A minibinder against an actinomycete nitroreductase domain

The starting design is a 64-residue, three-helix minibinder against a nitroreductase domain-containing protein from Actinomycetes. Its second and third helices lie across two helical stretches of the target, while its first helix and the following loop reach the adjoining target loops.

Target sequence: MTPPTPVDVITTMRRRRMHREFEDRPVPREVLNVMAWGAVRAQQARPGVRHVVVVDDPAKMRAARQVLPGFINNAPAMIALCTDVDRALEALGPRGVEHVSRLDAGAAAAYLALIGQTVGIGVCTVTSWADGIAAELLGLPDHIRPDVTVAVGFVPPRTPAAVKSLKYSVWSNEFGTPMEVTRP

Starting binder: NTQEKLLKYPTGNFKDDYELAEAYRVVIERLEEAIKKGQDKPLFSELIKKLERRLKKIEEKIAQ

Here is the predicted structure of the unmutated complex.
Amino acid sequence: MTPPTPVDVITTMRRRRMHREFEDRPVPREVLNVMAWGAVRAQQARPGVRHVVVVDDPAKMRAARQVLPGFINNAPAMIALCTDVDRALEALGPRGVEHVSRLDAGAAAAYLALIGQTVGIGVCTVTSWADGIAAELLGLPDHIRPDVTVAVGFVPPRTPAAVKSLKYSVWSNEFGTPMEVTRP
Amino acid sequence: NTQEKLLKYPTGNFKDDYELAEAYRVVIERLEEAIKKGQDKPLFSELIKKLERRLKKIEEKIAQ
Repeated sequence: MTPPTPVDVITTMRRRRMHREFEDRPVPREVLNVMAWGAVRAQQARPGVRHVVVVDDPAKMRAARQVLPGFINNAPAMIALCTDVDRALEALGPRGVEHVSRLDAGAAAAYLALIGQTVGIGVCTVTSWADGIAAELLGLPDHIRPDVTVAVGFVPPRTPAAVKSLKYSVWSNEFGTPMEVTRP
Repeated sequence: NTQEKLLKYPTGNFKDDYELAEAYRVVIERLEEAIKKGQDKPLFSELIKKLERRLKKIEEKIAQ
């Protein structure tokens, strides 16, 4: 057996997209674990601020589809990215709790999505819920806030999607001053 | 339909406690209908009980 080939990050980013259809087969827990590790690697101010809830129990996933409105896909697993708001308050103050830690959760979602892309796992970011409903689904105590949920599953062999031309919205030094952007 | 009503509240930032209570009622109804179709009765029944406790607190706030 040979070790896996290194995966180029630019190639991974080119291929990454949101998926709305998933194969009806379970995701190996080892893969979910690596994706959860990726989410923990994203910035979180200090250890213990981010909590990651990995859900792959089929009954829990059926419940999620009933109670989380944006969870309208057939994913067999999900990863919920949560913030310990008491620790976030200690680390970052009130603005940290309401603004910075939510941006950090978005970064965590991007990290796990790139890891999934390297091994044939697609994702879909879902943020639609009432906090109390998500808390009862996931068993969250009052100080653990759900920020992002990510649907996770194998995706079918994909038809190569044409890279759509990007609307140019990159500016040099000030908004409105054009910057020439070379695609990698 | 109940899925369309839930999509009305995509971020959990509800206008008032009345809208929040309605979101709970819609979700509980979906779970009850899933039970009628033979899905996951023990899990869904337990979740319904938890959601009803939260809904009751919201309704008490509305009544103040």

All structures here are predicted, and every outcome is computed from them rather than measured.

Binder residues Y24, V27, L31, F44, L47 and L51 cover a largely nonpolar surface around target A63, V67, I133 and L137. Binder D40 and R54 form salt bridges with target R62 and E136, respectively. Each round mutates the parent, meaning the best design so far.

Round 1. The mutations are V to T at position 27, in helix 2 against target V67 and I133, and D to N at position 40, a loop residue touching target A59 and paired with R62. The variant is dropped, with far worse predicted binding. T27 keeps its neighbors, but N40 loses the salt bridge, and binder R30 loses a hydrogen bond to target Q66. Either the missing charge or a hydroxyl in nonpolar surroundings could be responsible.

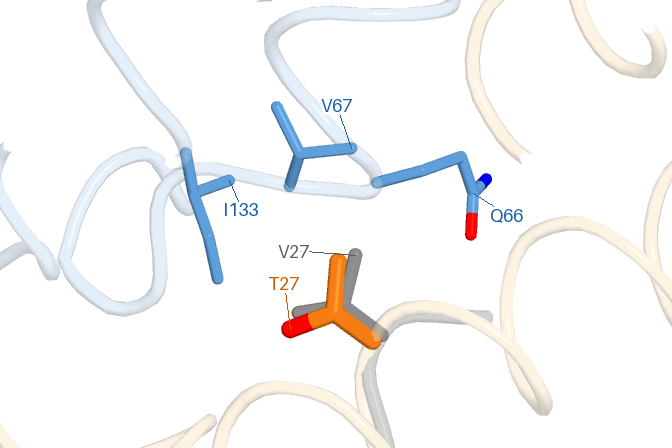
V to T at position 27, with the old side chain gray, the new one orange, and target Q66, V67 and I133 blue. In every panel, a dashed line is a polar contact in that particular model; some don't hold up in repeat predictions, and the text doesn't count them.

Round 2. L to F at position 6, in helix 1, comes with A to F at position 23, in helix 2. The leucine rests on target P69, and the alanine grazes I133. Judged against the parent, the predicted hold is firmer, and both mutations carry forward. F6 lies along target Q66 through P69, while F23 spans P69, A130 and I133. The rings probably fill spare room around P69, though this round cannot divide the credit.

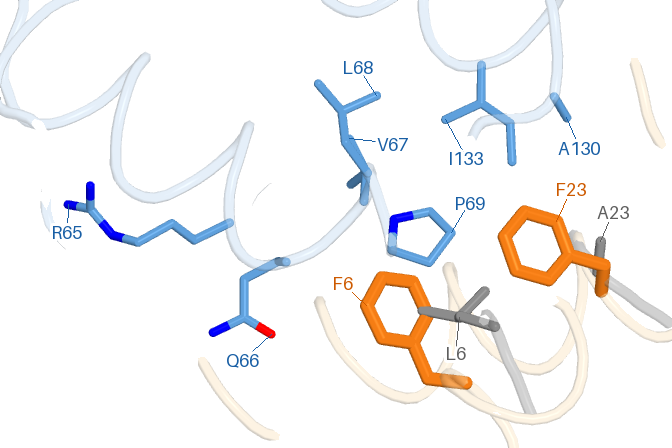
L to F at position 6 and A to F at position 23, with target R65 through P69, A130 and I133.

Round 3. P to K at position 10 alters a loop residue that hydrogen bonds to target S128 through its backbone. With this mutation, recognition of the target is expected to improve, and the variant becomes the parent. K10 keeps that bond, and the backbone of binder T11 now bonds to S128 too. Removing proline's constraint may let the loop settle, since the lysine side chain shows no contact of its own.

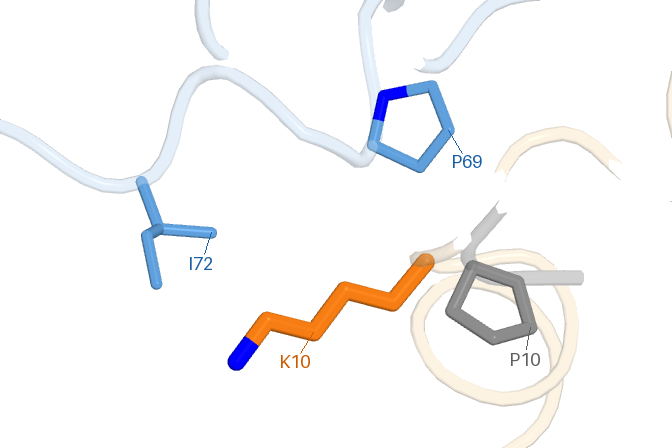
P to K at position 10, with target P69 and I72.

Round 4. D to W at position 40 replaces the aspartate that touches target A59 and pairs with R62. The modelled grip loosens, so the parent stays. Tryptophan lies against both residues, but that contact apparently cannot make up for the salt bridge.

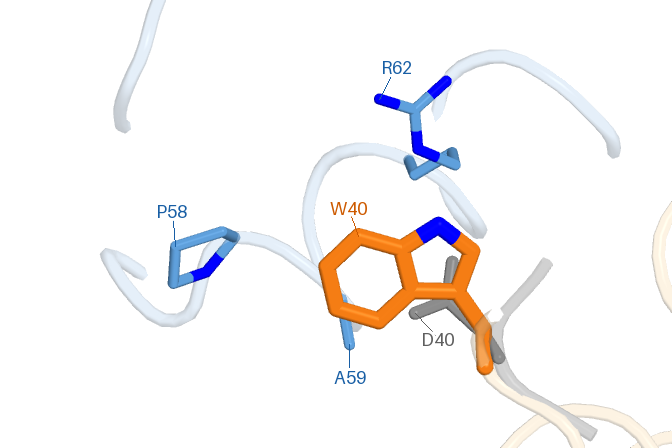
D to W at position 40, with target P58, A59 and R62.

Round 5. G to L at position 12, a loop site now just brushing target S128 and W129, accompanies D to V at position 40, the partner of target R62. Binding is predicted to be severely compromised, and neither is kept. L12 meets S128 and W129, and V40 meets A59 and R62, but the salt bridge and binder T11's bond to S128 disappear. Either polar loss could outweigh the added packing.

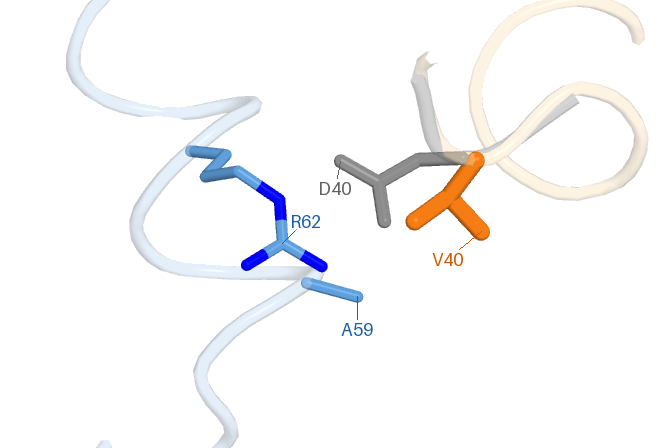
D to V at position 40, with target A59 and R62.

Round 6. F to S at position 6 replaces the ring lying along target Q66 through P69. According to the prediction, this variant binds far worse than the parent, which stands. Serine finds no lasting contact, and hydrogen bonds from binder T11 to target S128 and binder R30 to target Q66 also go. The ring may therefore steady the surrounding interface as well.

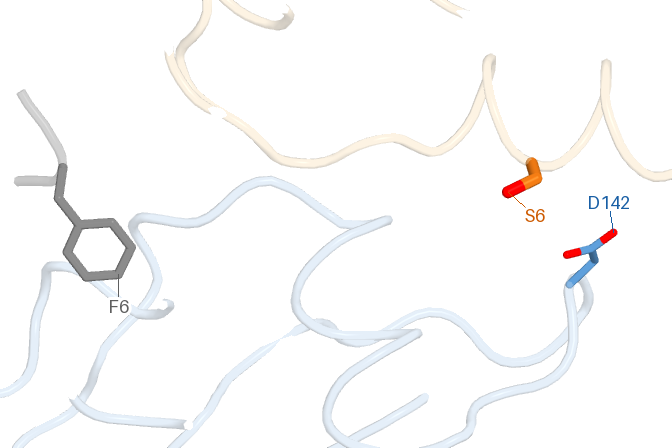
F to S at position 6, with the old binder laid onto the new pose and target D142 shown.

Round 7. L to N at position 47 changes a helix 3 residue seated against target E136 and L137. This one is dropped, as its computed binding is worse. Asparagine only skims target A63, probably because a polar amide is a poor match for the surface leucine covers.

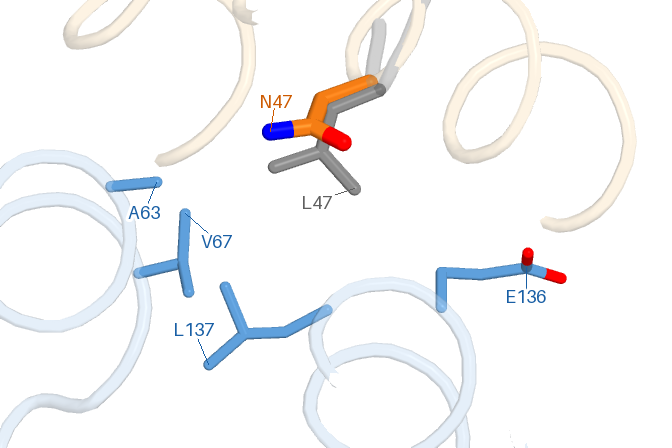
L to N at position 47, with target A63, V67, E136 and L137.

Round 8. L to F at position 20 enlarges a helix 2 residue that just reaches target A130. Against the parent, the predicted hold is looser, so leucine stays. The ring makes fuller contact with A130, which leaves the result unexplained by the contacts.

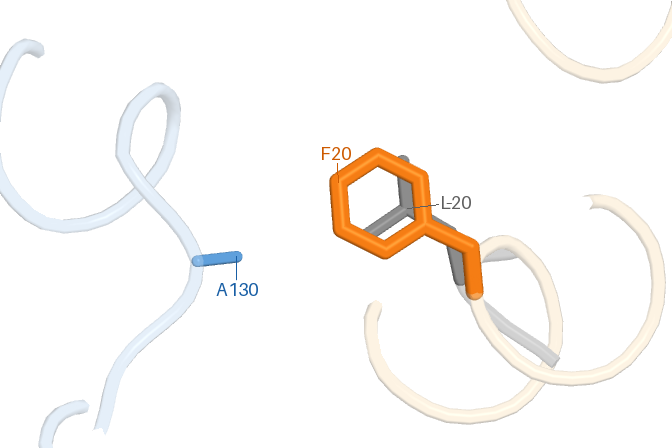
L to F at position 20, with target A130.

Round 9. F to Y at position 23 adds a hydroxyl to the ring among target P69, A130 and I133. Recognition is expected to deteriorate, and the parent is retained. Tyrosine keeps those contacts and adds a hydrogen bond to the backbone of target V67. Perhaps stripping water from the hydroxyl costs more than the bond returns.

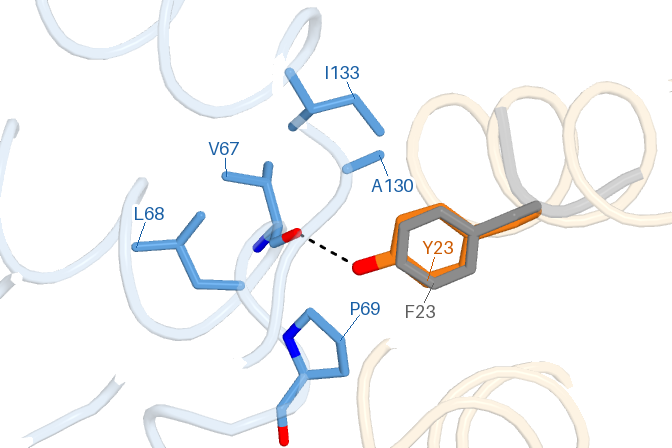
F to Y at position 23, with target V67, L68, P69, A130 and I133.

Round 10. L to P at position 47 again replaces the leucine on target E136 and L137. The modelled grip loosens sharply, and the variant is set aside. Proline makes no stable contact, and binder F44 comes away from target R62 and Q66. Lacking a backbone NH, proline probably distorts helix 3 in addition to giving up leucine's packing.

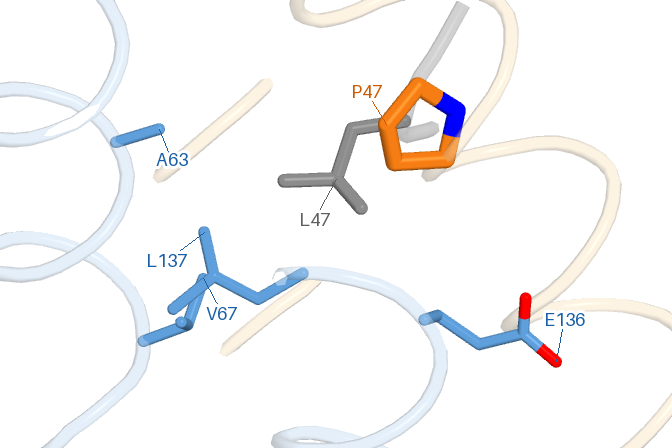
L to P at position 47, with target A63, V67, E136 and L137.

Round 11. T to R at position 11 and F to M at position 14 share a loop, where the threonine backbone bonds to target S128 and the ring rests on W129 and A130. Binding is predicted to suffer, so neither carries forward. R11 loses the bond, and M14 retains only A130. Either loss could account for the result.

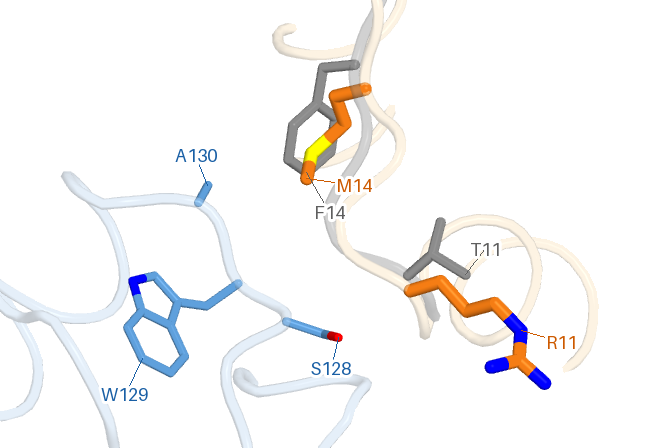
T to R at position 11 and F to M at position 14, with target S128, W129 and A130.

Round 12. F to M at position 44 swaps a helix 3 ring that contacts target R62, A63 and Q66. According to the prediction, the variant binds about as well as the parent, which remains in place. Methionine keeps R62 and A63, suggesting that a flexible nonpolar chain does most of the same work.

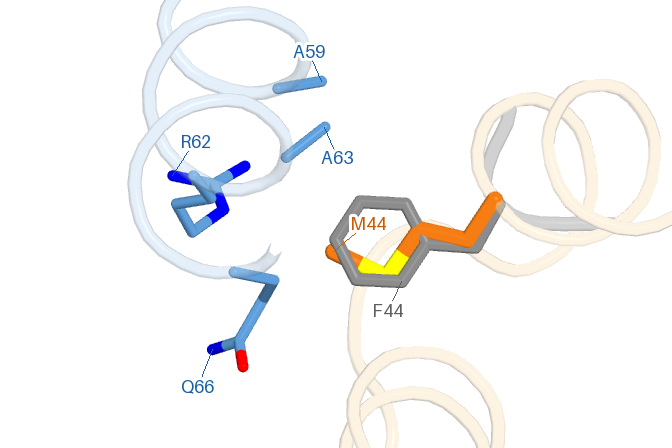
F to M at position 44, with target A59, R62, A63 and Q66.

Round 13. F to I at position 6, along target Q66 through P69, is paired with L to I at position 43, in helix 3 against target A59 and K60. The variant is dropped for weaker predicted binding. I6 merely grazes Q66 and P69, and I43 loses K60. Losing the ring is a plausible cause given round 6, but position 43 may contribute.

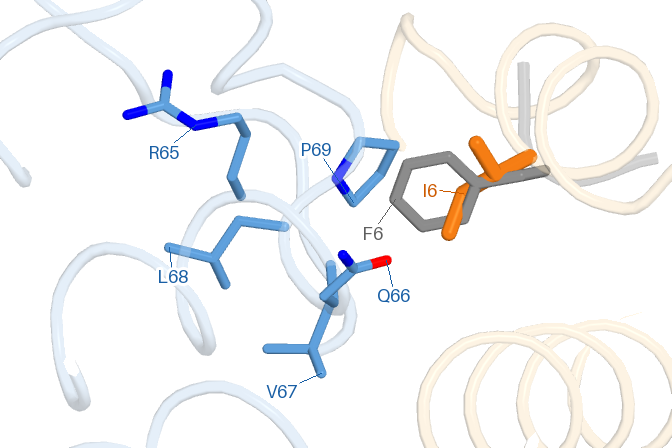
F to I at position 6, with target R65 through P69.

Round 14. F to L at position 6 comes with R to L at position 30, in helix 2. The ring covers target Q66 through P69, and the arginine hydrogen bonds to Q66's backbone and side chain. Compared with the parent, the predicted hold is much looser, and both are discarded. L6 reaches only P69, while L30 hardly meets Q66 and cannot replace those bonds. Both losses may matter.

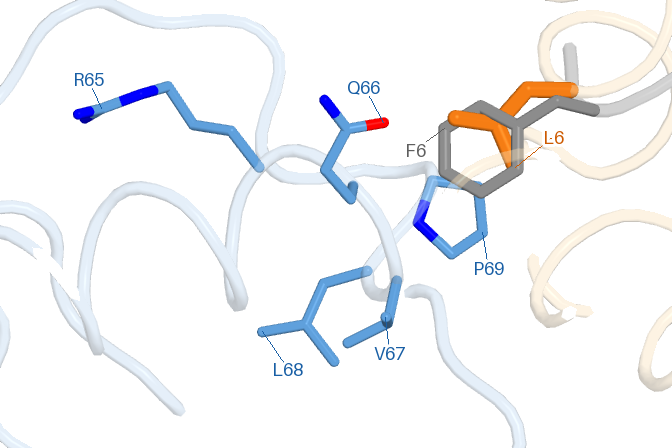
F to L at position 6, with target R65 through P69.

Round 15. Q to M at position 39 changes a loop residue in glancing contact with target Q66. Recognition is expected to continue essentially unaltered, and the parent stays. Methionine only brushes target R62 and Q66, so this site seems peripheral.

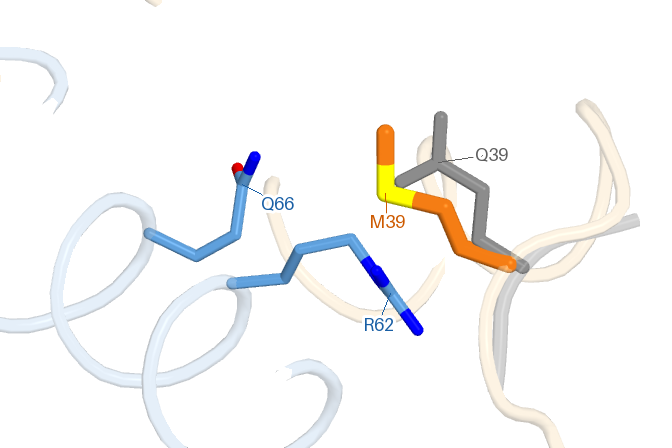
Q to M at position 39, with target R62 and Q66.

Round 16. F to L at position 23 replaces the ring spanning target P69, A130 and I133. The modelled grip neither tightens nor loosens appreciably, so F23 is retained. Leucine keeps P69 and I133, and binder Y9 now also meets P69, perhaps compensating. Nonpolar bulk seems to matter more here than aromaticity.

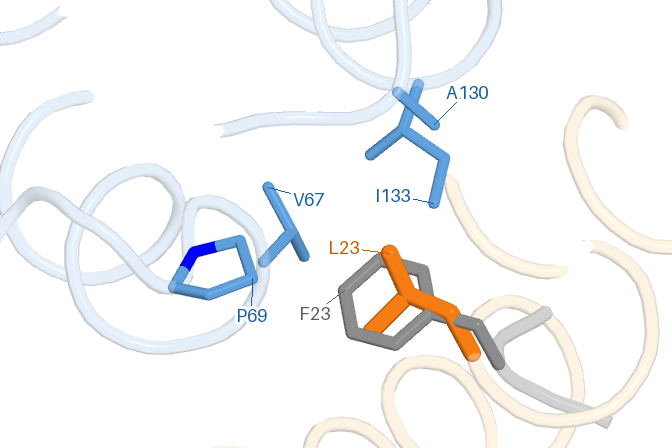
F to L at position 23, with target V67, P69, A130 and I133.

The best design is the round 3 variant, carrying L to F at position 6, P to K at position 10 and A to F at position 23. Its interface is confidently modelled, and its predicted binding is far better than the starting design's.

Final binder: NTQEKFLKYKTGNFKDDYELAEFYRVVIERLEEAIKKGQDKPLFSELIKKLERRLKKIEEKIAQ

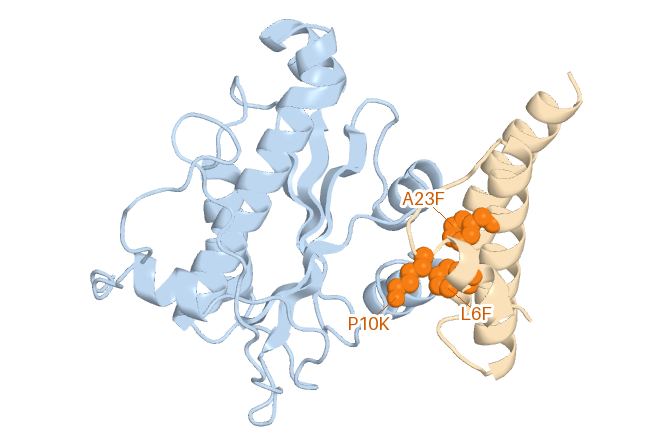
The whole final complex, with the target pale blue, the binder pale orange, and the mutated side chains F6, K10 and F23 as orange spheres.

The predictions favor a binder that surrounds target P69 with nonpolar bulk: phenylalanine at position 6, and phenylalanine or leucine at 23. On helix 3 they favor leucine at 47 and accept phenylalanine or methionine at 44. Around this packing they prefer aspartate at 40 to pair with target R62, and a loop with lysine rather than proline at 10, whose backbone bonds to target S128. Binder F14, V27 and R30 look worth keeping, though each is changed only alongside another mutation. The predictions argue against a small polar residue at 6, tyrosine at 23, asparagine or proline at 47, and rings added at 20 or 40, where extra contact comes with weaker computed binding.